The target was a YciI family protein from Fructobacillus.

Target sequence: MYLILIELKDGVKTKERINKHHSWIKKNYDNGYFLIAGPLVDKKSSGMIIADIDSIQEINSIISQDEFYPNDANYEVHKMKANFIASNL

Starting nanobody, numbered sequentially along the chain: QVQLVESGGGSVQPGGSLRLSCVVSGYTLGIHGVGWFRQVPGKGLEWVSGIELFYDIPYYADSVKGRFTISQDNAKNTVYLQMNSLKPEDTAMYYCAAEEISYDPNPTYVYWGKGTQVTVSS

The two are predicted to dock like this:
């Protein structure tokens, strides 16, 4: 399981590019790869993704399909373990 | 089943201000954008302003730039349109509308409110 932190750079966020970014999130959510995705409401132009994927190579492949990849966003990737998951989510 | 309810319309003099609210309820997790449209009777809908909710990115029609400000309050699921320096030509029924995240990068406003009237006259 991976945590992906995304920060979009300034001056690149046209409506068309944002729509493609959202389509990429939706595709990977519907396919079961992204379990949780959303903005960091206290940090500008930033979002987080919890991905149910065990391979760093597969994570990097998925990230490479984002509209802002490679130079128009910063991606921070952490391998993580979910020790507790609430049943009411 | 997303529902949108506008409020804050009314009558003001030219140069006045109003703040419209759009409360978004129901299954809001897939909503990524809210827009404001206006309509004078017998004419088509005019897009006025929109906000991308995920990254908080505002957009404006040229006719309202510098006078209108769109914003959101995530805790209340509410989008605001602050309308300053109002002119008689801003008189219209104002509707908010919401976009769902989809595979199609060309957005379609799927959910619509019933509207709130704004009247600017002496």
């Amino acid at each position: 399981m991976y945590l992906i932190l995304i920060e979009l750079k300034d001056g690149v966020k046209t409506k068309e590019r944002i729509n493609k970014h959202h389509s990429w999130i939706k595709k990977n959510y519907d396919n079961g790869y992204f379990l949780i995705a959303g903005p960091l409401v206290d940090k500008k132009s930033s979002g987080m993704i919890i991905a149910d994927i065990d391979s760093i190579q597969e994570i990097n492949s998925i990230i490479s399909q984002d509209e802002f990849y490679p130079n128009d966003a910063n991606y921070e990737v952490h391998k993580m373990k979910a020790n507790f998951i609430a049943s009411n989510l | 089943q997303v529902q949108l309810v506008e409020s804050g319309g009314g009558s003001v003099q030219p140069g006045g201000s109003l703040r419209l609210s759009c409360v978004v309820s129901g299954y809001t997790l897939g909503i990524h954008g809210v827009g404001w449209f206006r309509q004078v009777p017998g004419k088509g809908l005019e897009w006025v302003s929109g906000i991308e909710l995920f990254y908080d990115i505002p957009y404006y029609a040229d006719s309202v730039k510098g006078r209108f400000t769109i914003s959101q309050d995530n805790a209340k699921n509410t989008v605001y349109l602050q309308m300053n320096s109002l002119k008689p030509e801003d008189t219209a029924m104002y509707y908010c509308a919401a976009e769902e995240i989809s595979y199609d990068p060309n957005p379609t406003y799927v959910y619509w409110g019933k509207g709130t009237q704004v009247t600017v006259s002496s």

All structures described here were computed, and every effect on binding is a prediction drawn from them rather than a measurement.

The first mutant carried E99Q in CDR3, where the binder's glutamate had formed a salt bridge with target K15. Predicted binding was essentially unchanged, and the starting design remained the reference. Q99 made no lasting contact with the target, and binder Y55 lost its packing against target H22. The salt bridge apparently contributed little, as often happens when water competes for both charges.

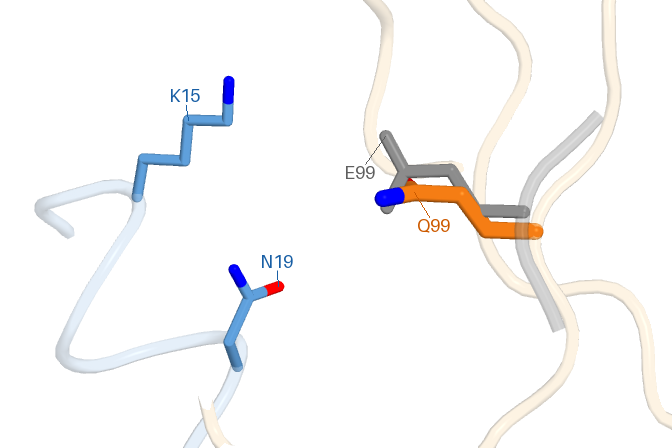
E99Q near target K15 and N19, with the old side chain in gray, the new one in orange and target residues in blue. Throughout, dashed lines are the polar contacts of just the one model drawn; the description keeps to bonds found in a majority of the models.

Y103E replaced a CDR3 tyrosine that lay against target K26, K27 and D30, hydrogen-bonding to D30 and, through its backbone, to S23. This mutant ranked far higher and became the reference. E103 kept the backbone bond and the packing against both lysines, whose positive charge probably suited a carboxylate well enough to offset the nearby negative charge of D30. Elsewhere, binder Y59 gained a hydrogen bond to the backbone of target K13, and binder P105 settled against target S23, while binder S102 lost its backbone bond to that serine.

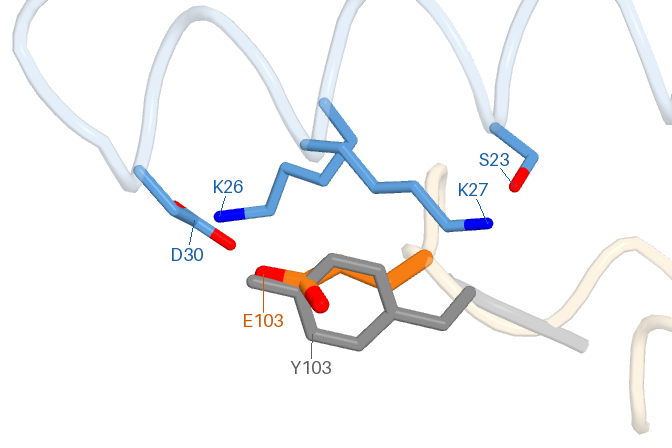
Y103E beside target S23, K26, K27 and D30.

P105L altered the CDR3 proline that rested on target K20 and S23. Predicted binding was sharply reduced, and the mutant could not be placed reliably on the target. Proline restricts the backbone and presents a compact ring, so leucine may have loosened the loop or been too bulky for this helical surface.

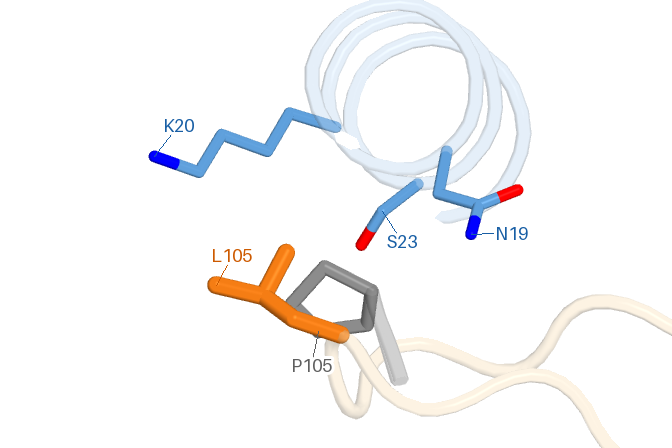
P105L with target N19, K20 and S23.

In CDR2, Y55R exchanged a tyrosine that nestled among target L8, I18, H21, S45 and S46 and hydrogen-bonded to H21. The mutant ranked far lower, with no dependable binding geometry. This partly nonpolar site seemed to suit a large aromatic ring with a polar tip, which a flexible, charged arginine would imitate poorly.

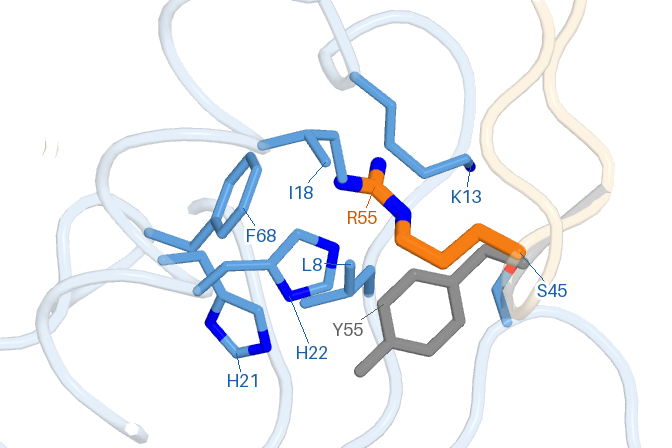
Y55R superimposed on the earlier design's pose, with target L8, K13, I18, H21, H22, S45 and F68.

The neighboring mutation F54L replaced a phenylalanine in contact with target H22 and P39. The result was a large reduction in predicted binding. L54 still touched both residues, so the loss of a partner was not the explanation. A flat aromatic face probably fitted the histidine and proline rings better than a branched aliphatic group did.

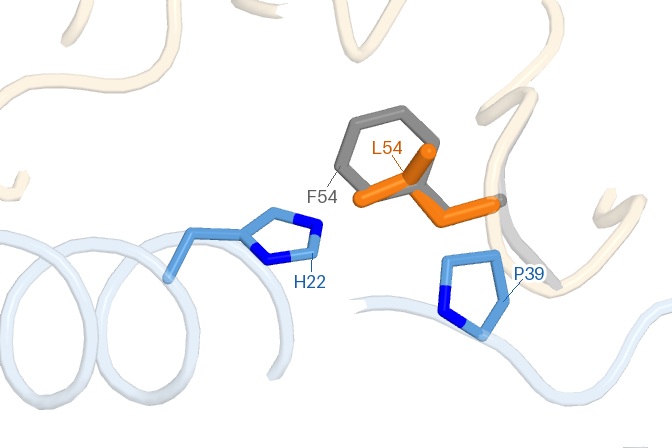
F54L next to target H22 and P39.

Y59R and I101E were introduced together. In CDR2, Y59 had hydrogen-bonded to the backbone of target K13 and lain along T14 and K15, while I101 in CDR3 had touched target H22 and K26. The double mutant ranked far below the reference and yielded no trustworthy pose. Arginine may have been repelled by the target's lysines, or glutamate may have spoiled a nonpolar contact, but the two effects could not be separated.

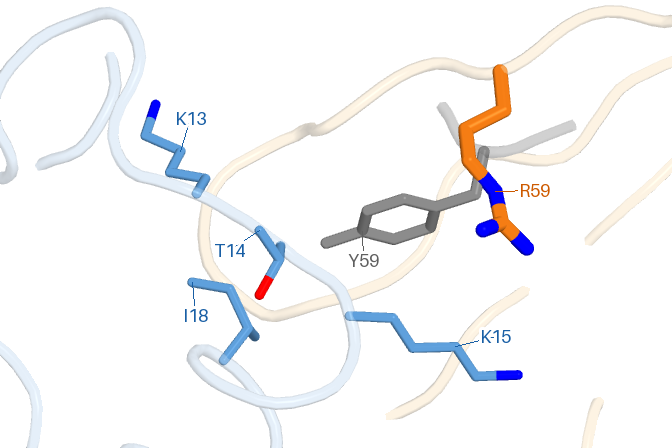
Y59R with target K13, T14, K15 and I18.

Another mutant paired F54Y, at the ring touching target H22 and P39, with Y59H, at the tyrosine spanning target K13, T14 and K15. Predicted binding was reduced. Y54 preserved the phenylalanine's contacts, whereas H59 reached only K15. The lost backbone bond and packing made the shorter histidine a plausible cause, although neither mutation was tested alone.

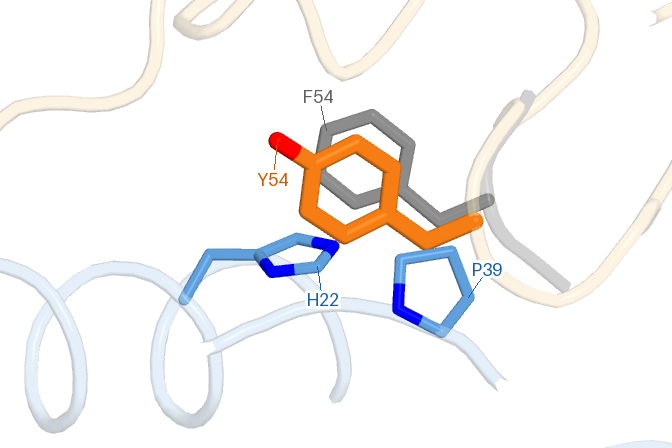
F54Y against target H22 and P39.

P107D changed a CDR3 proline that leaned on target N19. The ranking hardly moved, and the reference was retained. D107 had no persistent partner, but binder P105 now packed against N19, which may have compensated. Proline seemed much less necessary here than at position 105.

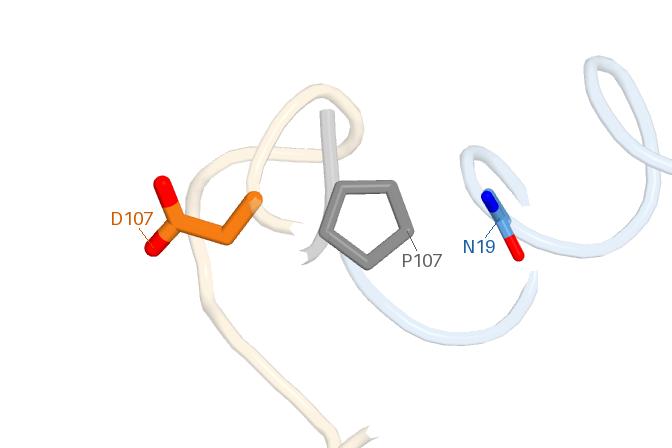
P107D near target N19.

Y55H was combined with Y109R. Y55 had occupied the site lined by target L8, I18, H21, S45 and S46, with its hydrogen bond to H21, while Y109 in CDR3 only grazed target K15. Predicted binding was greatly reduced, and no reliable arrangement of the complex emerged. Given the result with Y55R, the loss of Y55 was the likelier cause, since histidine would fill less of the site. An arginine near K15 could also have contributed.

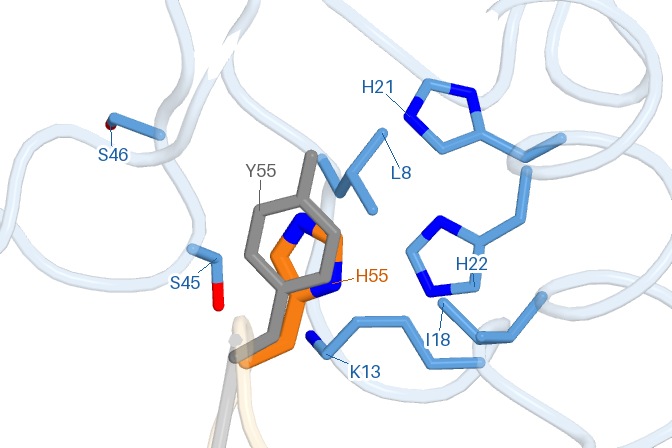
Y55H overlaid on the earlier design's pose, with target L8, K13, I18, H21, H22, S45 and S46.

In CDR1, H32K replaced a histidine that sat against target H22. This mutant ranked lower. K32 kept that contact and hydrogen-bonded to target N19, which also gained packing and a backbone bond from binder P105. However, binder P107 left N19, binder Y59 lost its bond to target K13, and the salt bridge from binder E99 to target K15 disappeared. The new bonds appeared not to repay the wider rearrangement.

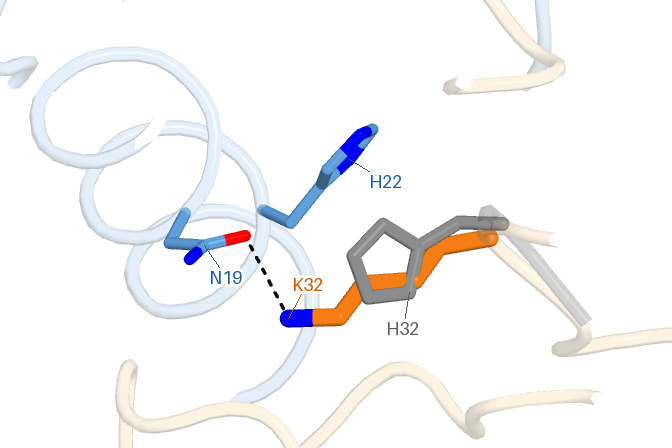
H32K with target N19 and H22.

F54T put a small polar residue in place of the phenylalanine lying on target H22 and P39. Predicted binding was reduced. T54 touched the same residues, and binder H32 gained a hydrogen bond to target H22. As with leucine, the side chain probably could not supply the broad face of an aromatic ring.

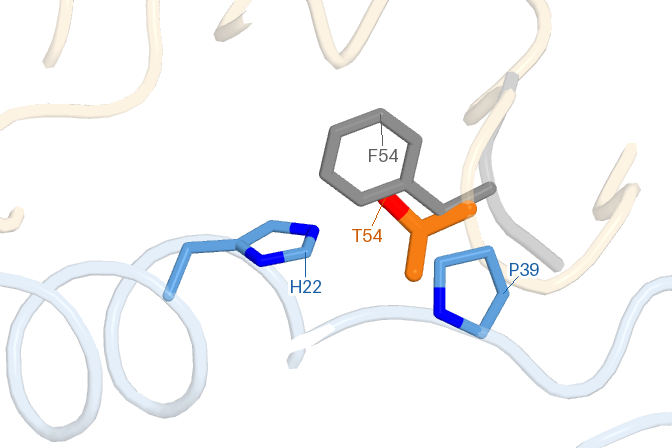
F54T beside target H22 and P39.

E52D and S102P were made together. E52 in CDR2 had contacted target I18 and hydrogen-bonded to H22, and S102 in CDR3 had merely brushed target H22, S23 and K26. The pair ranked below the reference. D52 retained the glutamate's interactions, and P102 formed a backbone bond to target S23, but binder E103 drew away from target K26 and K27, and binder P105 from S23. Because the losses clustered in CDR3, a loop reshaped by proline was a reasonable but unproven explanation.

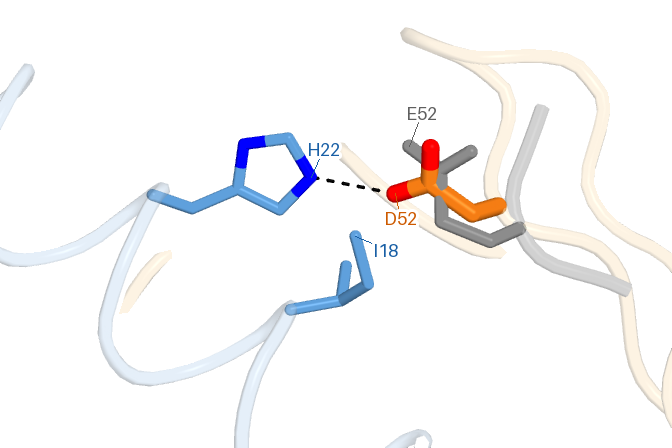
E52D with target I18 and H22.

I101V shortened the CDR3 isoleucine that packed against target H22 and K26. Predicted binding stayed about the same, so isoleucine was kept. V101 maintained both contacts, suggesting that the extra carbon added little.

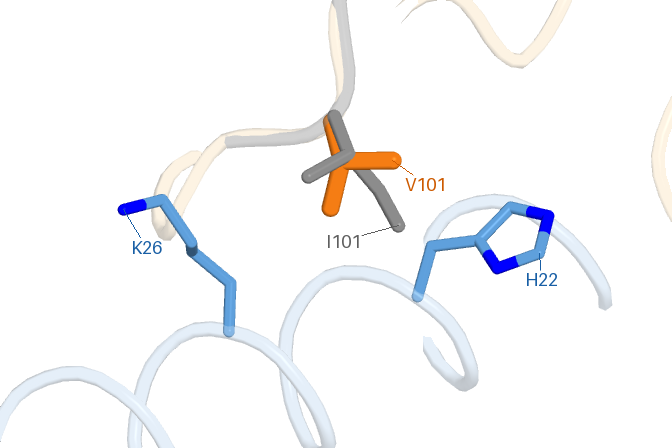
I101V near target H22 and K26.

G33F added a side chain at a CDR1 position that had made no consistent contact with the target. Predicted binding was improved, and this mutant, which also carried Y103E, became the reference. F33 packed against target K15. The ring probably covered the lysine's hydrocarbon stem, using a surface that glycine could not reach.

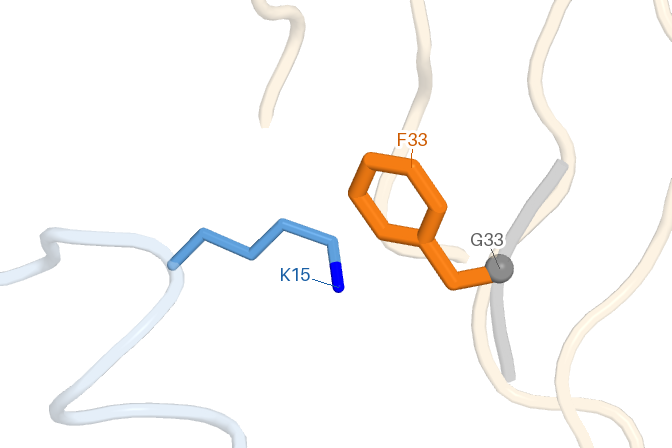
G33F next to target K15.

On that background, E52D was combined with F54Y. E52 had touched target I18 and hydrogen-bonded to H22, and F54 had rested on target H22 and P39. The mutant ranked far higher and took over as the reference. D52 kept the same interactions, while Y54 added packing against target G38 and a hydrogen bond to its backbone. The shorter acid may have helped the tyrosine settle against this strand, but the credit could not be divided. Both mutations had appeared in lower-ranking pairs without the G38 bond, so their value probably depended on their companions, possibly including F33.

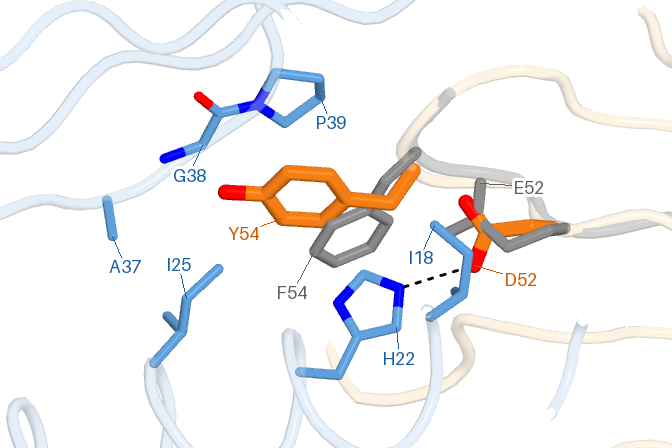
F54Y and E52D with target I18, H22, I25, A37, G38 and P39.

Y54E then replaced the tyrosine that lay on target H22, G38 and P39 and bonded to the G38 backbone. Predicted binding was drastically reduced, and the model gave no credible pose. Glutamate lacked the ring and would bring a charge into a largely nonpolar site, consistent with the poor showing of leucine and threonine there.

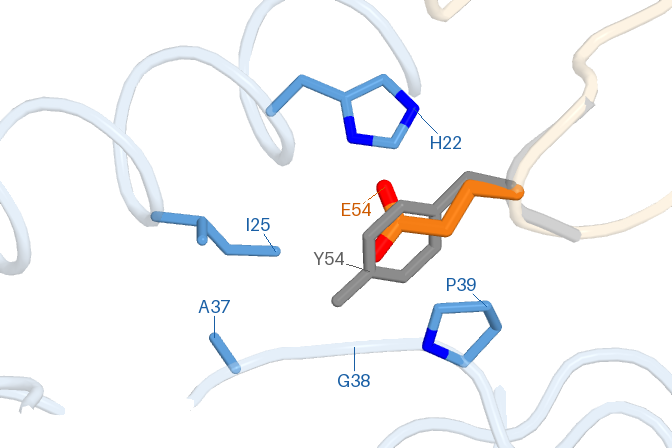
Y54E placed on the earlier design's pose, with target H22, I25, A37, G38 and P39.

The best design overall carried G33F, E52D, F54Y and Y103E. It ranked far above the starting nanobody, and its interface was predicted with confidence.

Final sequence: QVQLVESGGGSVQPGGSLRLSCVVSGYTLGIHFVGWFRQVPGKGLEWVSGIDLYYDIPYYADSVKGRFTISQDNAKNTVYLQMNSLKPEDTAMYYCAAEEISEDPNPTYVYWGKGTQVTVSS

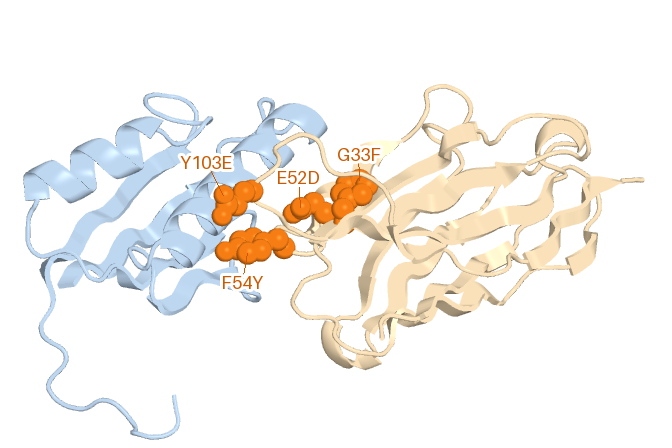
The final complex, with the target in pale blue, the binder in pale orange and side chains that differ from the start as orange spheres.

For this target, the predictions favored an interface built on adjacent aromatic residues in CDR2. Binder position 55 called for tyrosine near target L8, H21, S45 and S46. Position 54 called for a ring against target H22 and P39, with the best result coming from tyrosine bonded to the G38 backbone and accompanied by D52, itself bonded to target H22. Around this core, the favored binder residues were F33 against target K15, Y59 reaching the backbone of target K13, an acidic residue at 103 beside target K26 and K27, and proline at 105 against target K20.

Binder positions 99 and 107 tolerated the polar replacements tried, and 101 accepted either isoleucine or valine. The predictions argued against nonaromatic residues at 54, arginine at 55, leucine at 105 and lysine at 32. Y55H, Y109R, Y59R, Y59H, I101E and S102P also warranted caution, although each was seen only in a lower-ranking double mutant.